An antibody Fv against the addiction module toxin RelE

The surface covered by this antibody Fv was a largely helical face of the addiction module toxin RelE from Candidatus Shapirobacteria, where acidic and basic side chains lay among leucines and phenylalanines. All structures and outcomes described here were computed, not measured.

Target sequence: MRYVIKYANDKVEEEIKKFVMSLQKPTIEKILRAFDLLELFGNRVGLPHSKSMGGGLFELRIRGREEIRFFYTFKKGVIILSAFKKKTKKTPERELNTAIKRLHNI

Starting design: VH: QVQLQESGGGLVNLGGSMTLSCVASGFTIDDYIFSWVRQTPEKTLELVAAIYGDSPLVYYPDTLKGRVTISRDNAKKTLYLQMSSLNFEDTALYYCARVDDYSTGDDYWGQGTTVTVSS VL: DIELTQSPPSLPVSLGDQVSISCRSSQSVYLRFEDQRLHWYLQKPGQSPKLVIYKADNRASGVPDRFSGSGSGTDFTLKISRVAAEDLGLYFCSQDQPASVTFGSGTKLEIK

This is the structural model for those sequences.
């Protein structure tokens, strides 16, 4: 059985696809493999690839030359809320707030 | 040079168990996905198991769940396949493979190790 | 699971011929971020499979440009423009998606 990956809405889907396609090829391949994990295991992926943030929010982690993060939630499947390139050790508050806002809107 | 070498095949009894090994050299296994793929006497290729080198996450086809285990020892650069309750359909050439690096268009397969199930 | 049907099962050729091998899937091949996860392998006699084409139309490392892949959705083709002796063997298409990796039944490329 495979979980379905959806996006918070069509605009979010477009933004994230454009963002992903702007990355280096090795990074895109790592993202594809990380999405495979989401489809196989849902919110049970766990470290080092995923972390629970509390409140039904999860973080998917892509490490390497480009450090990429996705925020997602799980409701019978995966819903991707946002994506960003991590520039510092800590998650920017703006990116977390964006994901929380989208989580509350569906 | 990147190499994968399987071992542990041979003749096994119906209902028995086997453990296959795959030694990797020339790369670090914690960055890759590895698979066991078998080729039947009819030349059909089938995925048997997959493992992520940097996490405990594993995958098995539904038809093999419950009697197959894939594992790894990153320090020894070795992958393992354990199968139990062997039947005649498990007779095959078992390959260890790394086919997950499509960013460069590379794949790596071992030479395979043959398992023959007999009564 | 996605079933892959290859045709023909056997393809007798003369060296220098142009050939095509077909792979049809029972449902659309998995597509994410514009990458189609359909691949082609060659297994030469006595050897392990080796990647020839990945993601429908990309040549694997070291594969000559006489090999090309095409297609989308459910219909895919591998073409060899001038068959050489080293191209002979068993060709498989393959698709990968989470929880389902499958291989085609194979096409044997051999001398008439």
């Amino acid at each position: 059985m495979r979980y379905v990956i959806k996006y918070a809405n069509d605009k979010v889907e477009e933004e994230i696809k454009k963002f992903v396609m702007s990355l280096q090829k090795p990074t895109i391949e790592k993202i594809l493999r990380a999405f495979d994990l989401l489809e196989l295991f849902g919110n049970r992926v766990g470290l080092p690839h995923s972390k629970s943030m509390g409140g039904g929010l999860f973080e998917l982690r892509i490490r390497g030359r480009e450090e990429i993060r996705f925020f997602y939630t799980f409701k019978k499947g995966v819903i991707i809320l946002s994506a960003f390139k991590k520039k510092t050790k800590k998650t920017p508050e703006r990116e977390l707030n964006t994901a929380i806002k989208r989580l509350h809107n569906i | 040079q990147v190499q994968l070498q399987e071992s542990g095949g041979g003749l096994v009894n119906l209902g028995g168990s086997m453990t296959l090994s795959c030694v990797a050299s020339g790369f670090t296994i914690d960055d890759y996905i590895f698979s066991w793929v078998r080729q039947t006497p009819e030349k059909t290729l089938e995925l048997v198991a997959a493992i992520y080198g940097d996490s405990p996450l594993v995958y098995y086809p539904d038809t093999l769940k419950g009697r197959v285990t894939i594992s790894r020892d990153n320090a020894k650069k070795t992958l393992y396949l354990q199968m139990s309750s062997l039947n005649f359909e498990d007779t095959a050439l078992y390959y260890c493979a790394r086919v997950d690096d499509y960013s460069t268009g590379d794949d790596y397969w071992g030479q395979g190790t043959t398992v023959t199930v007999s009564s | 699971d996605i079933e892959l049907t290859q045709s023909p099962p056997s393809l007798p050729v003369s060296l220098g011929d142009q050939v095509s091998i077909s792979c049809r899937s029972s449902q659309s091949v998995y597509l994410r971020f514009e990458d189609q996860r359909l691949h082609w392998y060659l297994q030469k006699p006595g050897q392990s499979p080796k990647l020839v084409i990945y993601k429908a139309d990309n040549r694997a490392s070291g594969v000559p440009d006489r090999f090309s892949g095409s297609g989308s959705g459910t219909d895919f083709t591998l073409k060899i423009s001038r068959v050489a002796a080293e191209d002979l063997g068993l060709y498989f298409c393959s698709q990968d998606q989470p929880a389902s990796v499958t291989f085609g039944s194979g096409t044997k490329l051999e001398i008439k």

Binder residues carry HC for the heavy chain or LC for the light chain, and unprefixed residues belong to the target. Numbering runs sequentially along each chain and follows no antibody scheme.

Round 1 tried LC E34→L + LC A99→L. The glutamate had only grazed M21, and the alanine M1 and L40. The predicted effect on binding was strongly negative. The variant could not be placed reliably on the target, so neither leucine could be singled out, and the starting design was kept.

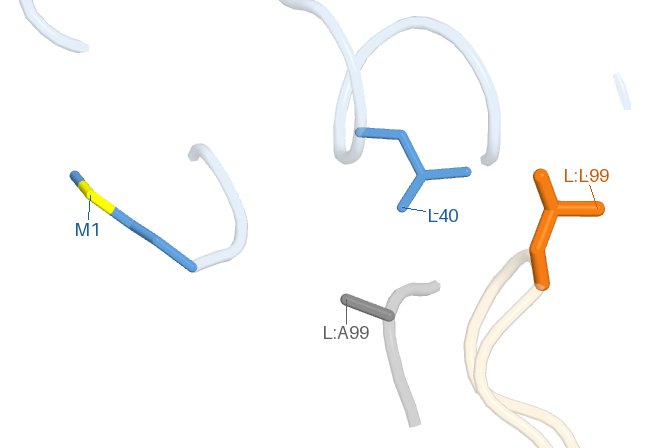
LC A99→L near target M1 and L40, with the variant laid onto the earlier pose, the old side chain gray, the new one orange and target residues blue. Dashes in these pictures mark polar contacts in a single prediction; the text follows the consensus of the predictions, so the two can differ.

Round 2 tried HC V58→I + HC Y102→R. The valine had brushed F41, and the tyrosine had rested against R33. The modelled interaction kept about the strength of the starting design. The isoleucine remained marginal, while the arginine lay against E29 but close to the like charge of R33, and LC Y30 lost its hydrogen bond to E39. Gains and losses may have cancelled, and the pair was set aside.

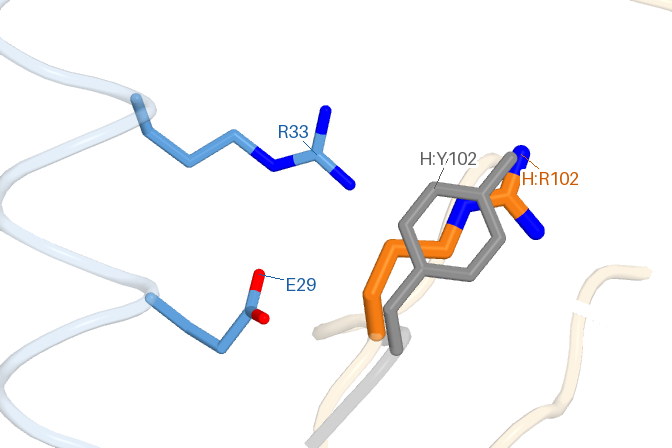
HC Y102→R with target E29 and R33.

Round 3 made HC V58→T alone, at the same valine on the fringe of F41. Checked in silico, it looked like an even trade and was not kept. Threonine reached F41 no better than valine or isoleucine, suggesting that this side chain contributed little to recognition.

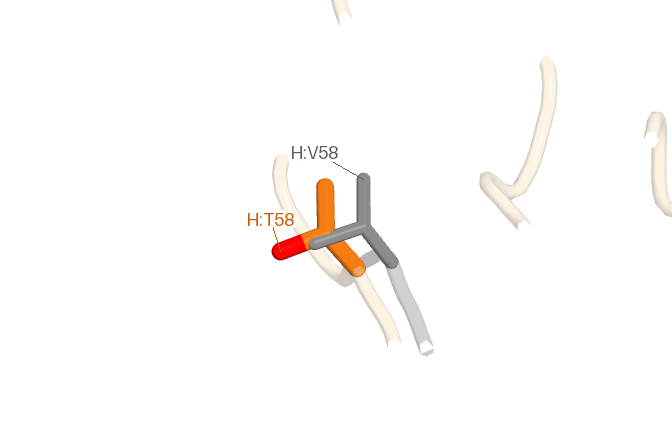
HC V58→T, with no target residue near enough to be drawn.

Round 4 made HC I33→D in CDR-H1, where the isoleucine had leaned on R33. Predicted affinity improved over the starting design. The aspartate formed a salt bridge with R33, probably suiting that arginine better than a hydrocarbon surface had. Elsewhere LC A99 met R2, while LC Y30 left E39 and LC R32 left I5. This variant became the best design so far.

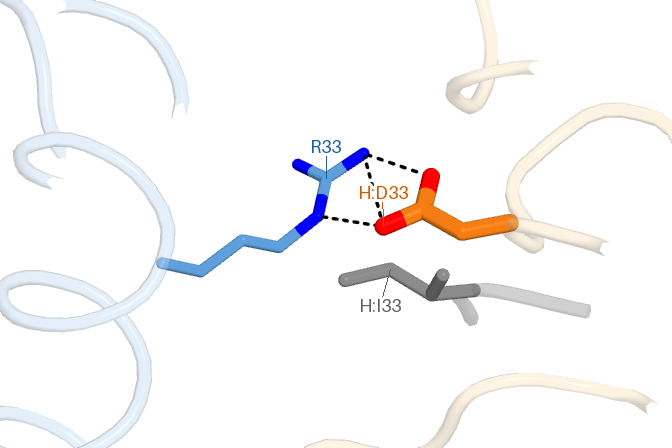
HC I33→D with target R33.

Round 5 made HC Y59→G in CDR-H2, where the tyrosine had lain against L40. The substitution was computed to be unfavorable for binding and was dropped. Glycine made no lasting contact, and LC A99 slipped away from R2. The ring had probably provided useful cover for the nonpolar L40.

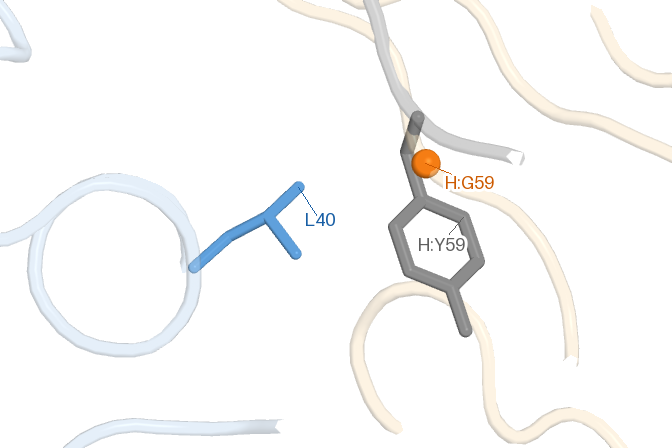
HC Y59→G with target L40.

Round 6 made LC R32→L in CDR-L1. The arginine had lain against F35 and formed a salt bridge with E39. Introducing leucine was predicted to lower binding sharply. No dependable pose emerged, and the arginine stayed. Leucine could offer nonpolar surface to F35 but no polar partner for E39, a plausible cause of the loss.

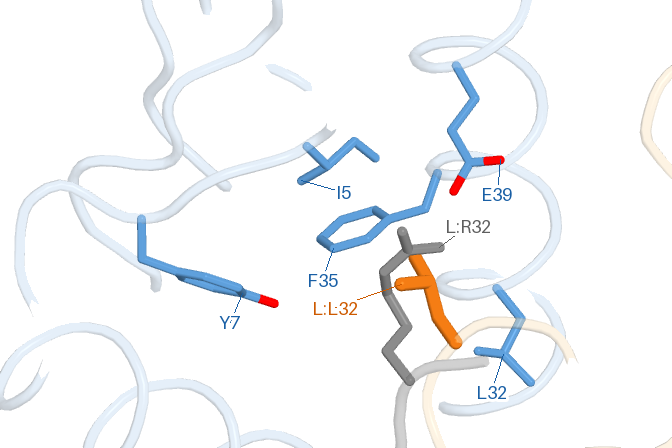
LC R32→L with target I5, Y7, L32, F35 and E39.

Round 7 made LC Q97→L in CDR-L3, where the glutamine had hydrogen-bonded to R2. The predicted effect on binding was positive, and the substitution was carried forward. Leucine only skimmed R2, while LC R32 regained its contact with I5. The contacts did not clearly explain the gain, although a hydrogen bond that competes with water is often worth little.

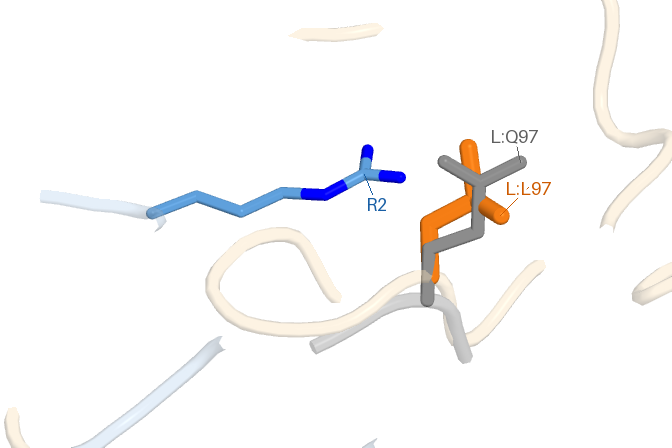
LC Q97→L with target R2.

Round 8 tried HC S103→T + LC R32→K. The serine had rested on E29, and the arginine, close to the like charge of R2, had contacted I5 and F35 and paired with E39. The modelled interaction lost much strength against the best design so far. The variant had no reliable pose and was discarded. Since lysine kept the positive charge, the flat shape of the arginine's end group may have mattered, but the threonine could also have been responsible.

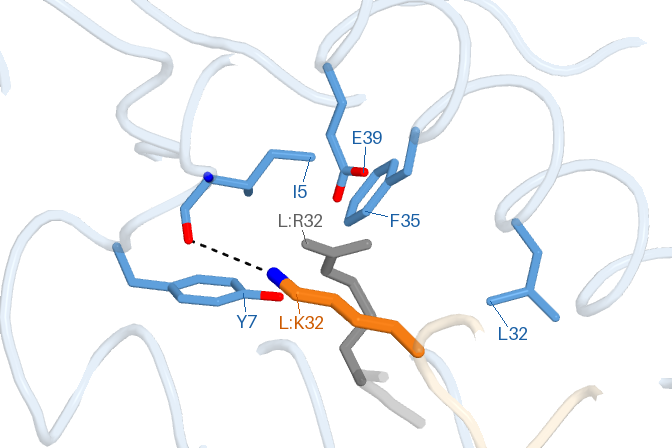
LC R32→K with target I5, Y7, L32, F35 and E39.

Round 9 tried HC S103→G + LC D35→N + LC A99→F, at residues that had contacted E29, L32 and R2, respectively. Checked in silico, the set looked like a large downgrade and was not kept. Its placement was too uncertain to yield contacts. Both variants that enlarged LC A99 had now fared badly, hinting at limited room, though neither had changed that residue alone.

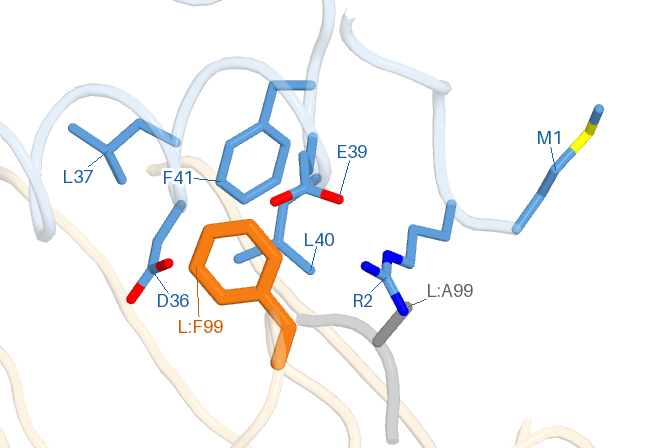
LC A99→F laid onto the earlier pose, with target M1, R2, D36, L37, E39, L40 and F41.

Round 10 made HC G53→D in CDR-H2, at a glycine just within reach of R33. Predicted affinity declined steeply from the best design so far. No trustworthy pose was found, and the glycine was retained. Although the new charge complemented R33, the loop may have needed glycine's small size or backbone freedom.

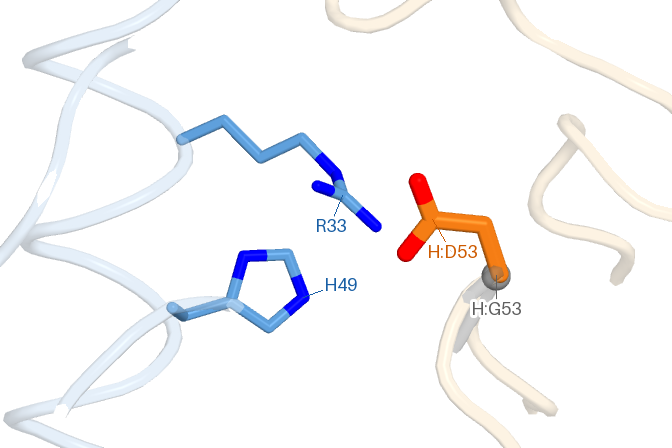
HC G53→D laid onto the earlier pose, with target R33 and H49.

Round 11 made LC F33→I in CDR-L1. The phenylalanine had nestled among K17, V20, L32 and F35. The substitution was computed to be highly unfavorable for binding and was rejected. The variant found no well-defined position on the target. Isoleucine is also hydrophobic, so the site probably depended on the reach and flat face of the ring.

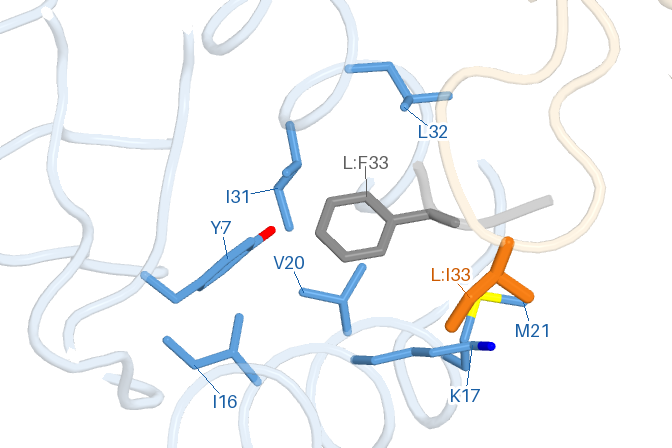
LC F33→I laid onto the earlier pose, with target Y7, I16, K17, V20, M21, I31 and L32.

Round 12 tried HC Y102→H + LC L31→G + LC R32→H. The tyrosine had by then only grazed E29, and the leucine R2, D36 and E39, while the arginine had still engaged I5, F35 and E39 near R2. Introducing the three was predicted to raise binding, and all were carried forward. LC H32 stayed against I5 and F35 and hydrogen-bonded to E39, HC H102 remained marginal, and LC G31 made no persistent contact. LC F33 exchanged L32 for I31. Histidine may have preserved a flat, polar group between F35 and E39 while easing repulsion from R2. That reading fitted the leucine and lysine results, but the gain could not be assigned to one substitution.

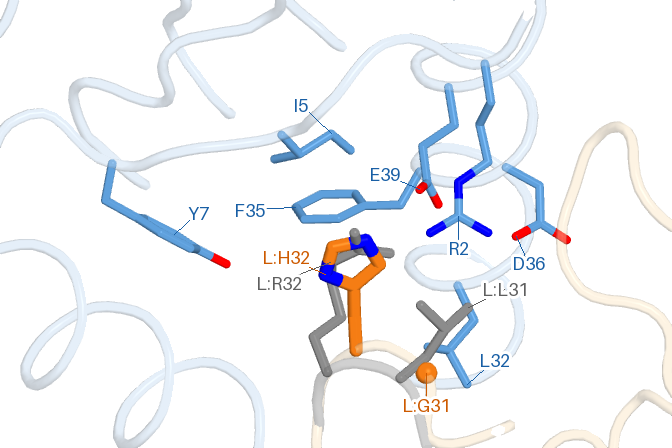
LC R32→H + LC L31→G with target R2, I5, Y7, L32, F35, D36 and E39.

Round 13 tried HC D101→T + HC S103→L in CDR-H3. Both old residues had brushed E29, and the serine also P26. The modelled interaction kept roughly the strength of the best design so far. The new side chains remained peripheral, while HC H102 gained a hydrogen bond to E29 and contacts with L32 and R33. These additions brought no evident benefit, and the pair was left behind.

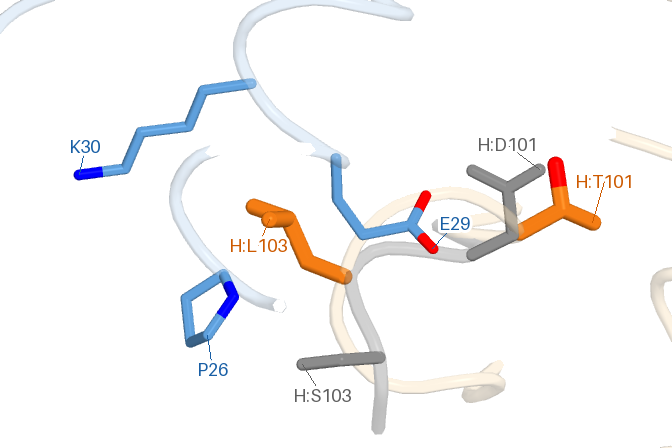
HC S103→L + HC D101→T with target P26, E29 and K30, the old binder laid onto the new pose.

Round 14 tried HC G53→I + LC P98→Y. The glycine had lain at the edge of R33, and the proline had fitted against R2, D36, E39 and L40. The predicted effect on binding was strongly negative, and neither was kept. The isoleucine scarcely reached R33 and H49, and the tyrosine retained R2 and E39 but lost D36 and L40. New contacts nearby, including a hydrogen bond from LC S100 to R2, did not compensate. Losing the compact proline may have hurt, but replacing the glycine alone had already been costly in round 10.

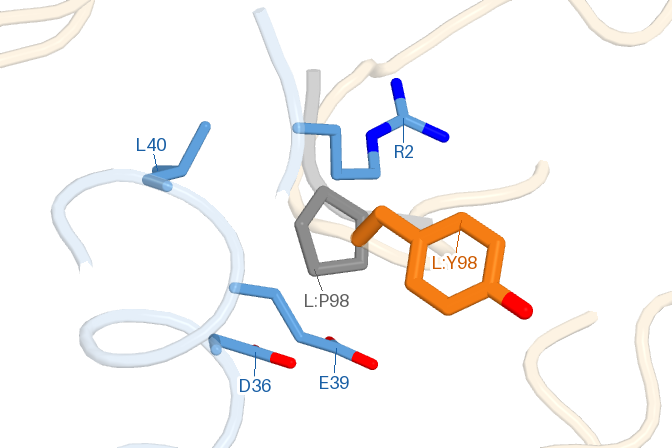
LC P98→Y with target R2, D36, E39 and L40.

Round 15 tried HC S103→G + LC Y30→E. The serine had lightly touched P26 and E29, and the tyrosine no longer had a stable contact. Checked in silico, the pair looked like an upgrade and was carried forward. The glycine only grazed E29 and the glutamate found no regular partner, while HC D54 gained contact with P48 and LC F33 lost I31. These small shifts left the improvement unexplained.

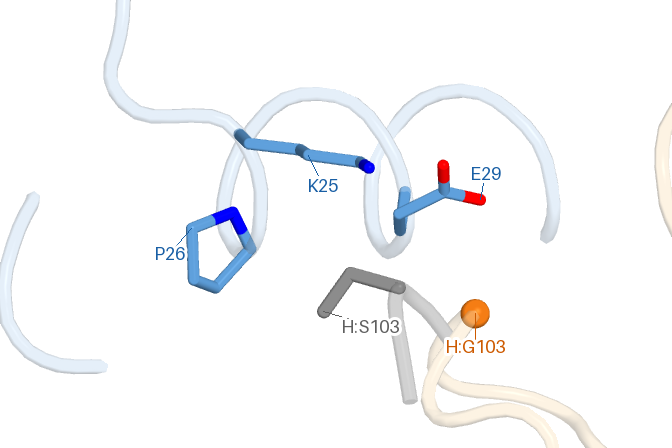
HC S103→G with target K25, P26 and E29.

Round 16 made LC N58→S in CDR-L2, where the asparagine had just reached K25. Predicted affinity showed no clear departure from the best design so far, and the asparagine stayed. Serine gave up that faint contact, which had probably contributed little.

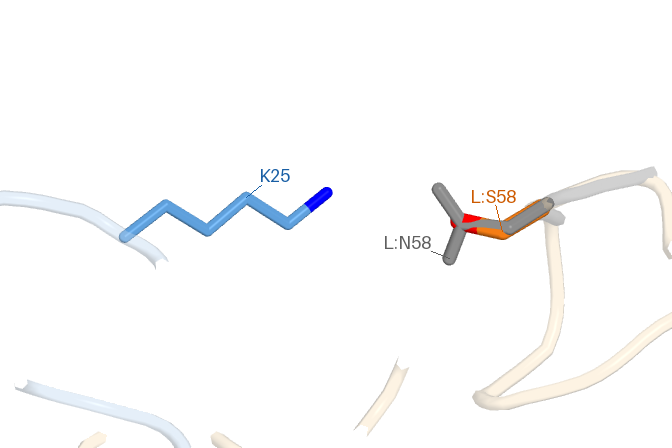
LC N58→S with target K25.

The best design overall came from round 15 and was predicted to bind far better than the start. It carried HC I33→D + HC Y102→H + HC S103→G + LC Y30→E + LC L31→G + LC R32→H + LC Q97→L, and its interface was modelled with confidence.

Final design: VH: QVQLQESGGGLVNLGGSMTLSCVASGFTIDDYDFSWVRQTPEKTLELVAAIYGDSPLVYYPDTLKGRVTISRDNAKKTLYLQMSSLNFEDTALYYCARVDDHGTGDDYWGQGTTVTVSS VL: DIELTQSPPSLPVSLGDQVSISCRSSQSVEGHFEDQRLHWYLQKPGQSPKLVIYKADNRASGVPDRFSGSGSGTDFTLKISRVAAEDLGLYFCSQDLPASVTFGSGTKLEIK

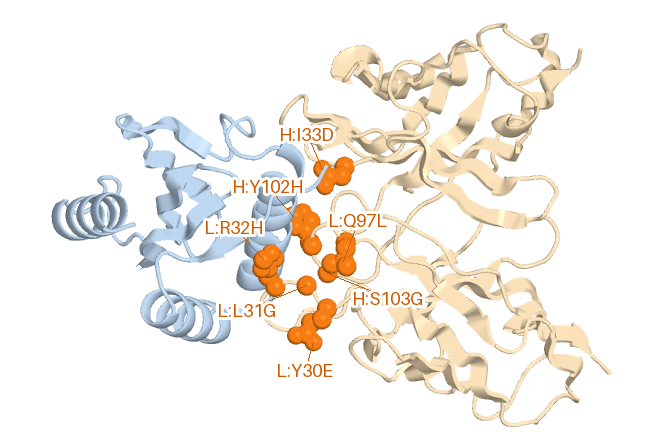
The whole final complex, with the target pale blue, the binder pale orange and side chains that differ from the start as orange spheres.

The predictions favored an acid at HC 33 to pair with R33, an aromatic ring at LC 33 against K17, V20 and F35, and a substantial side chain such as tyrosine at HC 59 over L40. At LC 32 they appeared to favor a flat, polar group that could lie on I5 and F35 while bonding to E39, and at LC 97 they preferred leucine to glutamine. The final model also included contacts never tested by substitution: HC Y52 and HC L57 covered the nonpolar patch around F41, HC D54 hydrogen-bonded to H49, and LC R37 and LC K55 formed salt bridges with D36 and E29, respectively.

The predictions disfavored aliphatic replacements at LC 32 and LC 33, stripping the side chain from HC 59, and giving up glycine at HC 53. On the weaker evidence of combined substitutions, they also argued against lysine at LC 32 and against bulky residues in place of LC P98 and LC A99.